A histidine set in a helix among leucines, methionines and aromatic rings is the most distinctive residue of this site. The target is a DUF2069 domain-containing protein from Aeromonadaceae, and the binder is a 67-residue minibinder with two helices. All structures here are computed, and every verdict on binding comes from a prediction, not a measurement.

Target sequence: MTTALARKLALTGYLGLIAWVALWHGVLSPHPELGAGFMLTMWLPWLFIPMPGMLRGNPYTHAWAVFLIMPYFLHSLTLLWVDEGERWLALVELLLATTMFIGNSYYAKLRGRELGLSIRKKKKD

Starting binder: LFLKKIIKLLKKRAKFYKKIKKFAKKLKKGKKPEEREKERKKLIKMYFSYWLEEWYQGYKLFFLLFF

The predicted pose of the binder on its target:
Amino acid sequence: MTTALARKLALTGYLGLIAWVALWHGVLSPHPELGAGFMLTMWLPWLFIPMPGMLRGNPYTHAWAVFLIMPYFLHSLTLLWVDEGERWLALVELLLATTMFIGNSYYAKLRGRELGLSIRKKKKD
Amino acid sequence: LFLKKIIKLLKKRAKFYKKIKKFAKKLKKGKKPEEREKERKKLIKMYFSYWLEEWYQGYKLFFLLFF
Repeated sequence: MTTALARKLALTGYLGLIAWVALWHGVLSPHPELGAGFMLTMWLPWLFIPMPGMLRGNPYTHAWAVFLIMPYFLHSLTLLWVDEGERWLALVELLLATTMFIGNSYYAKLRGRELGLSIRKKKKD
Repeated sequence: LFLKKIIKLLKKRAKFYKKIKKFAKKLKKGKKPEEREKERKKLIKMYFSYWLEEWYQGYKLFFLLFF
């Protein structure tokens, strides 16, 4: 796994997740009683928090953004378990979150080692 | 054992989500407008509780891994 591939996976999963959450709750399956606005407010805005760092390739942003997607992992798994008509929507969310998790984890590790070795060397010296 | 704990957590979360879904379906059964608004406020509270718990449980799992 190269650093470039890890970044591609991370950004694909991240941007895909943002788009999928917006599409799922806004158009494909808006909640009839709670409303599309409520669901989008609960799940969409939080994804934009790491966007500047993710786009710039900051390995620290990639690392902590993994914590941000944990509720999305749990939510998607919960919906898959429930056996509702939204199961396919949840599967896509899970796949996108997994792609981001893998990409973020590897990118933060690989890129952080490149930068961390330089920082660690300076401190020891 | 670790995997079994995660599966038990998912089952509890699924039960809560199903309860929310059942409640929302009852709202559609042609209740009076005033009654539906009170029930919708209850649904909002239930989903908010579910949403908070999803964030808490996700964060708690990662917090425990660091300690």

Swaps are always in the binder. Each variant is built on, and compared with, the incumbent, the best design up to that point.

## Variant 1

Q: What does R13L do on the first helix?

A: It is predicted to be beneficial and becomes the incumbent. Arginine touches target T78, while leucine also reaches target L74. Nearby, binder Y17 gains a hydrogen bond to target D83. Removing a charge from this largely nonpolar patch probably helps.

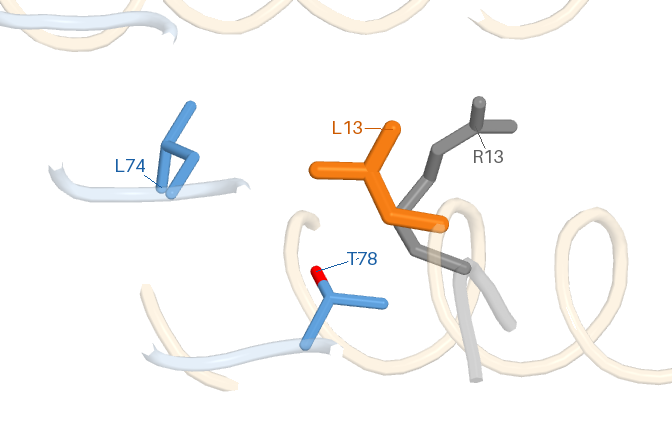
R13L beside target L74 and T78, with the old side chain gray, the new one orange and target residues blue. Here and below, any dashes link polar atoms that lie close in one sampled model; only those that persist from model to model count as bonds in the text.

## Variant 2

Q: How does P33G + I44M + E54V fare?

A: The prediction is neutral, so the incumbent stays. Valine gives up glutamate's contacts with target W43, L74 and H75, including a bond to the H75 backbone, and meets target P71. Binder Y50 gains a hydrogen bond to target H75, perhaps compensating. Position 44 keeps its partners, and 33 has none.

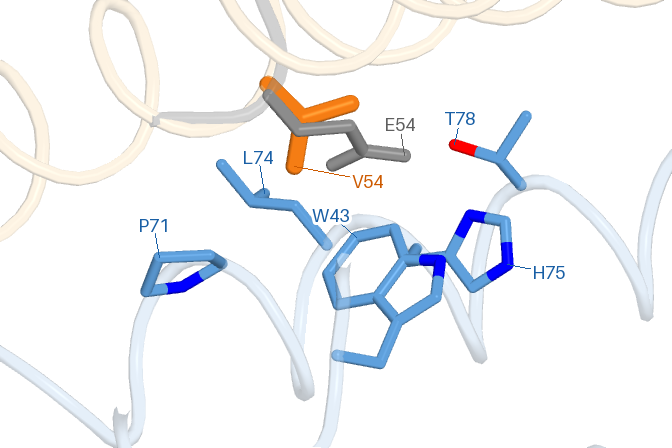
E54V with target W43, P71, L74, H75 and T78.

## Variant 3

Q: What follows from W51L, on the second helix?

A: This swap is predicted to be deleterious and is dropped. Tryptophan lies against target M42, W43 and W46 and hydrogen-bonds to the M42 backbone. Leucine loses W46 and, lacking a ring NH, cannot make that bond, which likely explains the cost.

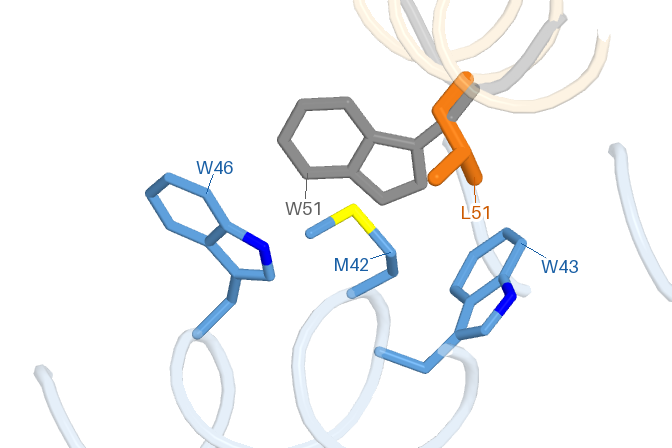
W51L with target M42, W43 and W46.

## Variant 4

Q: What about K18R + A24S + L27V?

A: The set is predicted to be neutral and is not kept. Position 18 still meets target V82, and 27 still meets target E33. Serine adds a hydrogen bond to that glutamate with no evident net gain.

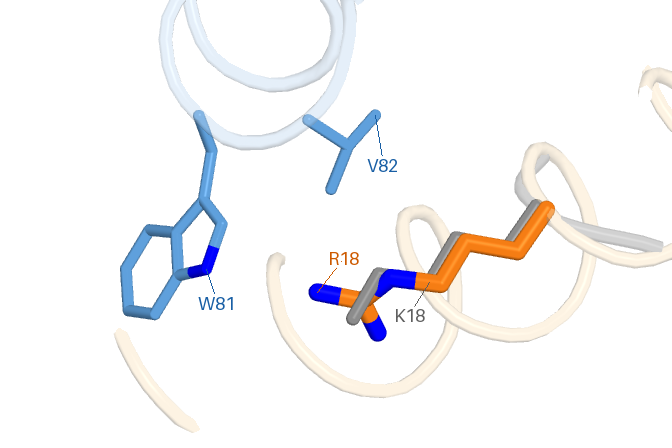
K18R with target W81 and V82.

## Variant 5

Q: How does E54L + G58Y + L61Y compare?

A: A deleterious result is predicted, leaving the incumbent in place. Y58 reaches target F67, M70 and P71 and bonds to the F67 backbone. However, Y61 loses leucine's hold on target M70 and L74, and L54 cannot bond to the target H75 backbone. The new rings may crowd this stretch.

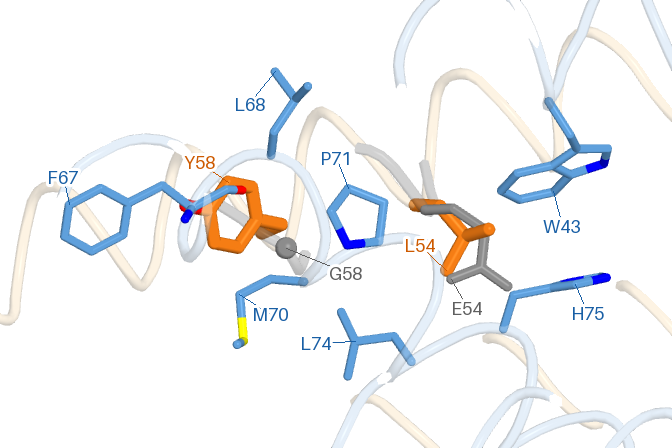
E54L and G58Y with target W43, F67, M70, P71, L74 and H75.

## Variant 6

Q: What comes of W51H + E54V + F63Q?

A: Predicted to be beneficial, all three swaps enter the incumbent. Histidine, which also has a ring NH, preserves tryptophan's contacts and its bond to the target M42 backbone. V54 again meets target P71 as binder Y50 bonds to target H75. Position 63 lies off the interface. No swap can be credited alone.

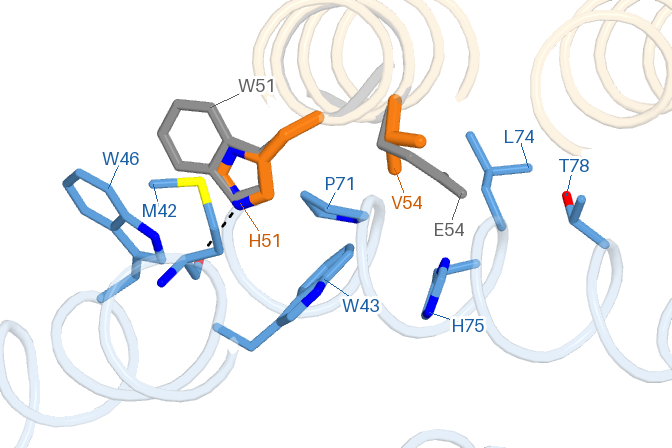
E54V and W51H with target M42, W43, W46, P71 and H75.

## Variant 7

Q: What is the effect of I44M + Y50N + F66I?

A: The combination is predicted to be deleterious and is discarded. M44 keeps target L34 and F38, but N50 loses tyrosine's contact and hydrogen bond with target H75, and I66 loses target V66 and F101. The smaller side chains probably fall short.

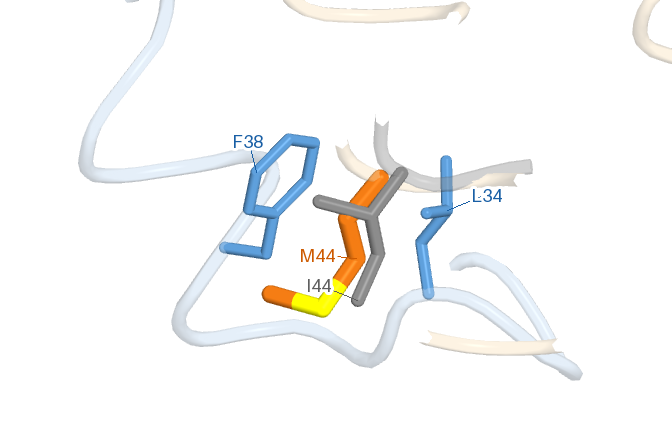
I44M with target L34 and F38.

## Variant 8

Q: And L13N + L27V + F66N?

A: These swaps are predicted to be neutral, and none is retained. N13 keeps target T78 but not L74, while V27 stays by target E33. N66 loses target V66 and F101, though binder F67 picks up V66. This tolerance points to Y50N as the likelier liability in variant 7.

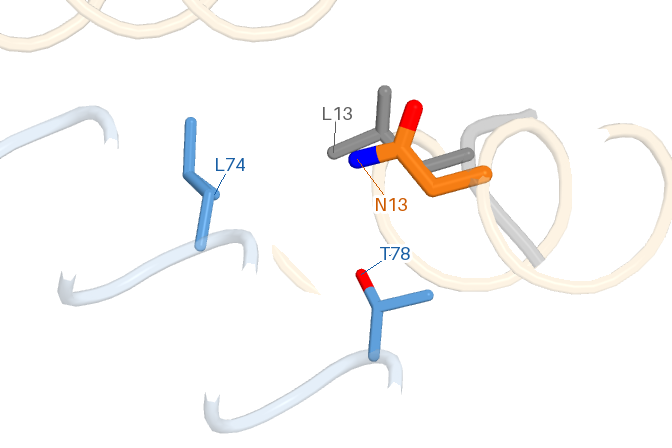
L13N with target L74 and T78.

## Variant 9

Q: Where does Y17L + Y47I + F48W lead?

A: To a predicted deleterious outcome, so the incumbent stands. L17 cannot hydrogen-bond to target D83. I47 retains target F38 and M42 but loses L34, M39 and the bond to W43. W48 adds target F38, apparently too little to offset losing the tyrosines.

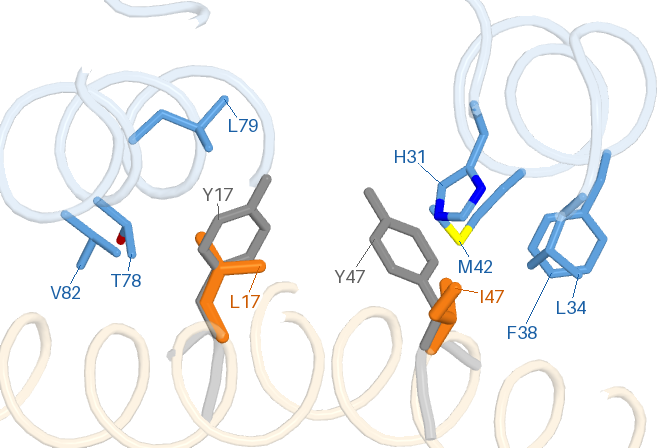
Y47I and Y17L with target L34, F38, M42, T78, L79 and V82.

## Variant 10

Q: How does K11M + R40I + W55E turn out?

A: It is set aside as deleterious in the prediction. Tryptophan spans target W46, F67, L68 and P71, whereas glutamate keeps only P71 and brings charge to a greasy surface. I40 also forfeits arginine's bonds to the backbone of target E33 and L34. Either loss could matter. Position 11 stays against target W81.

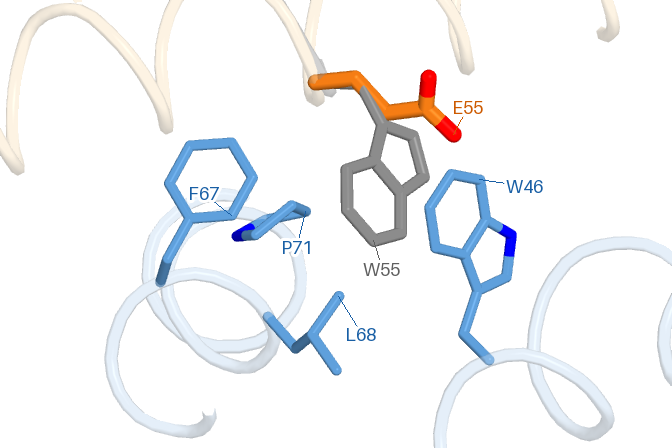
W55E with target W46, F67, L68 and P71.

## Variant 11

Q: What happens with K18R + K28A + G30I?

A: The trio is predicted to be beneficial and is carried forward. R18 meets target V82 as lysine does, A28 trades target P32 for a graze of E33, and loop position 30 stays clear of the target. These contacts do not explain the gain.

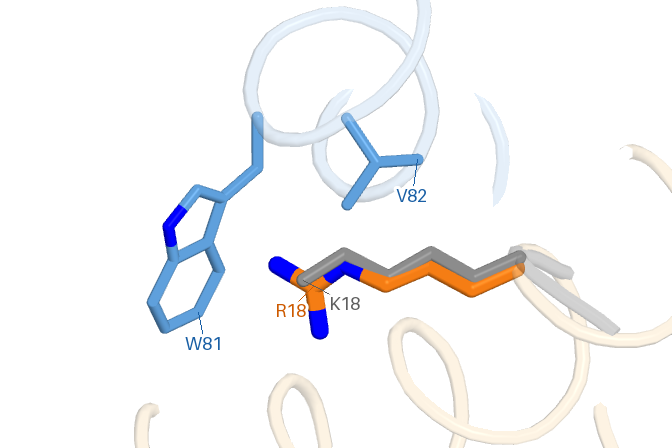
K18R with target W81 and V82.

## Variant 12

Q: What does L13E + G58M + L65E do?

A: The predicted effect is strongly deleterious, and the incumbent remains. E13 bonds to target T78 but loses L74, and E65 abandons target M70 and F101. M58 settles against target M70, P71 and L74 without rescuing the variant. Placing charges by nonpolar surface is the probable cost.

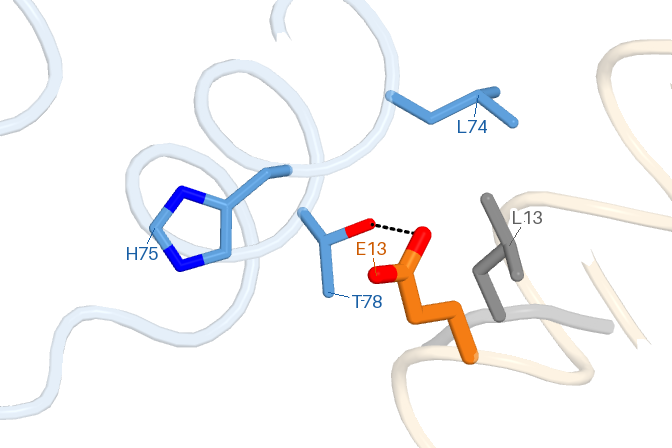
L13E with target L74, H75 and T78.

## Variant 13

Q: How does K21R + R36I + Y50E perform?

A: It is predicted to be deleterious and goes no further. R21 preserves the salt bridge to target D83 and adds a bond to the target V82 backbone. Position 36 has only a marginal contact to lose. E50 loses target H75, again implicating the missing tyrosine.

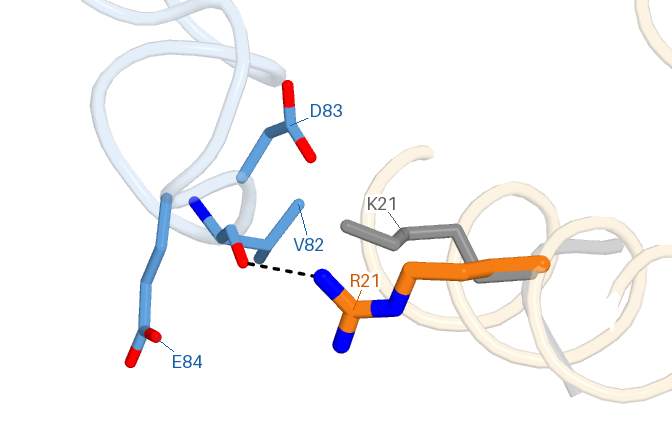
K21R with target V82, D83 and E84.

## Variant 14

Q: What results from Y47M + H51M + Y59I?

A: The prediction is deleterious, so the swaps are dropped. M47 loses target M42 and the bond to W43. M51 keeps histidine's neighbours but not its bond to the target M42 backbone, echoing W51L. I59 still touches target F67. Flexible methionines seem poor substitutes for these rings.

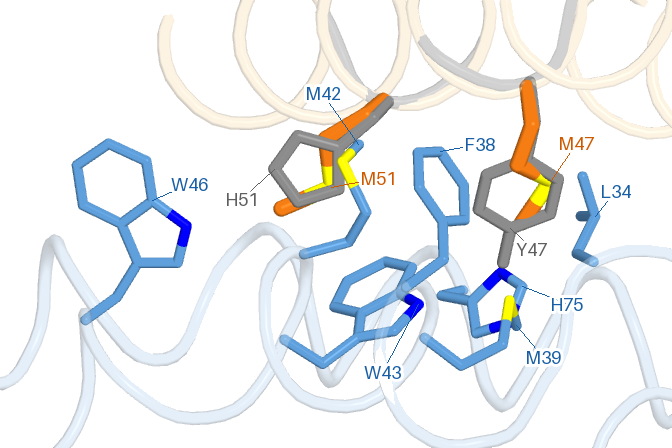
Y47M and H51M with target L34, F38, M39, M42, W43 and W46.

## Variant 15

Q: What about Y47F + F62Y + F67N?

A: A neutral outcome is predicted, and the incumbent holds. F47 covers target L34, F38, M39 and M42 without the bond to W43, suggesting that the ring matters more than the hydroxyl. Y62 keeps target F67 and M70, and binder position 67 has no lasting partner.

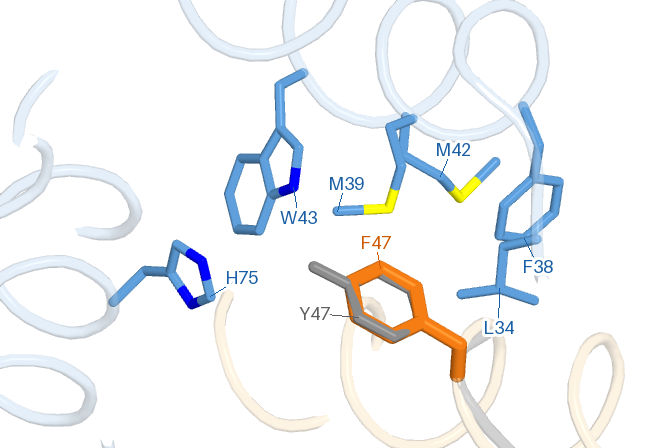
Y47F with target L34, F38, M39, M42 and W43.

## Variant 16

Q: How does L43V + Y47K + F48W compare?

A: This set is predicted to be deleterious and is not adopted. V43 keeps target L34, and W48 adds target F38. K47 loses target M39 and the bond to W43, and its charge probably suits this hydrophobic patch poorly.

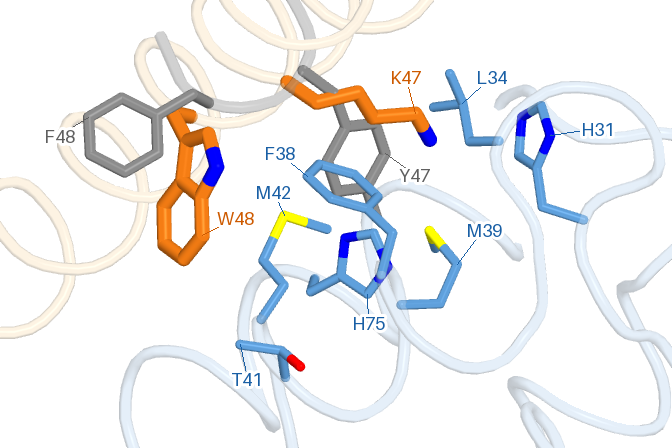
Y47K and F48W with target L34, F38, M39 and M42.

## Variant 17

Q: What is the effect of L1G + I44M + F67Q?

A: It is predicted to be strongly beneficial and takes over as incumbent. M44 touches target L34 and F38 just as isoleucine does, and neither end residue engages the target before or after. The contacts leave this large gain unexplained.

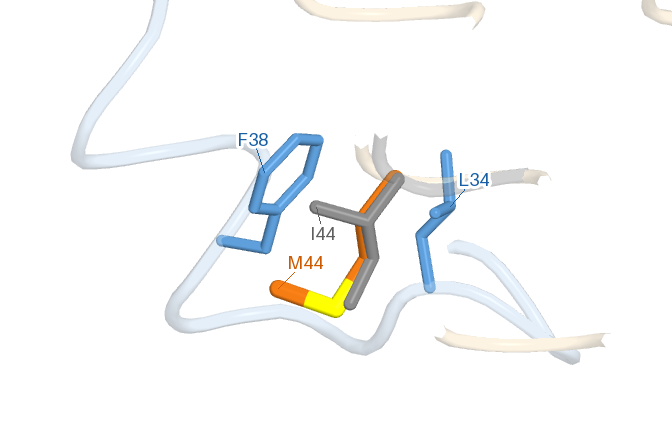
I44M with target L34 and F38.

## What the target wants

Variant 17 is the best design overall, with a confidently modelled interface and a far better prediction than the start. It carries L1G + R13L + K18R + K28A + G30I + I44M + W51H + E54V + F63Q + F67Q.

Final binder: GFLKKIIKLLKKLAKFYRKIKKFAKKLAKIKKPEEREKERKKLMKMYFSYHLEVWYQGYKLFQLLFQ

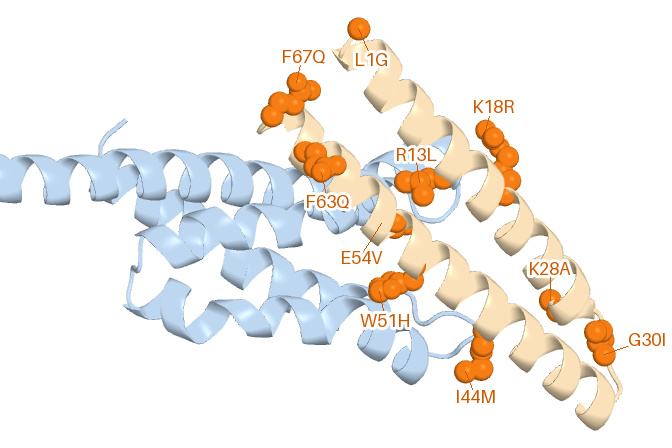
The final complex, target pale blue and binder pale orange, with side chains that differ from the start as orange spheres.

On the binder's second helix, the predictions favor an aromatic ring at 47 against target L34, F38, M39 and M42, and a hydrogen-bonding ring at 51, histidine or tryptophan, for the target M42 backbone. They also favor tyrosine at 50 for target H75, tryptophan at 55 across target W46 to P71, and leucines at 61 and 65 by target M70. On the first helix, they favor an uncharged residue such as leucine at 13 and tyrosine at 17 reaching target D83.

Most of these preferences are inferred from combined swaps, since only R13L and W51L are tested alone. The predictions argue against charge at binder positions 13, 47, 50, 55 and 65, and against aliphatic replacements for the rings at 47 and 51, even when a variant gains contacts elsewhere.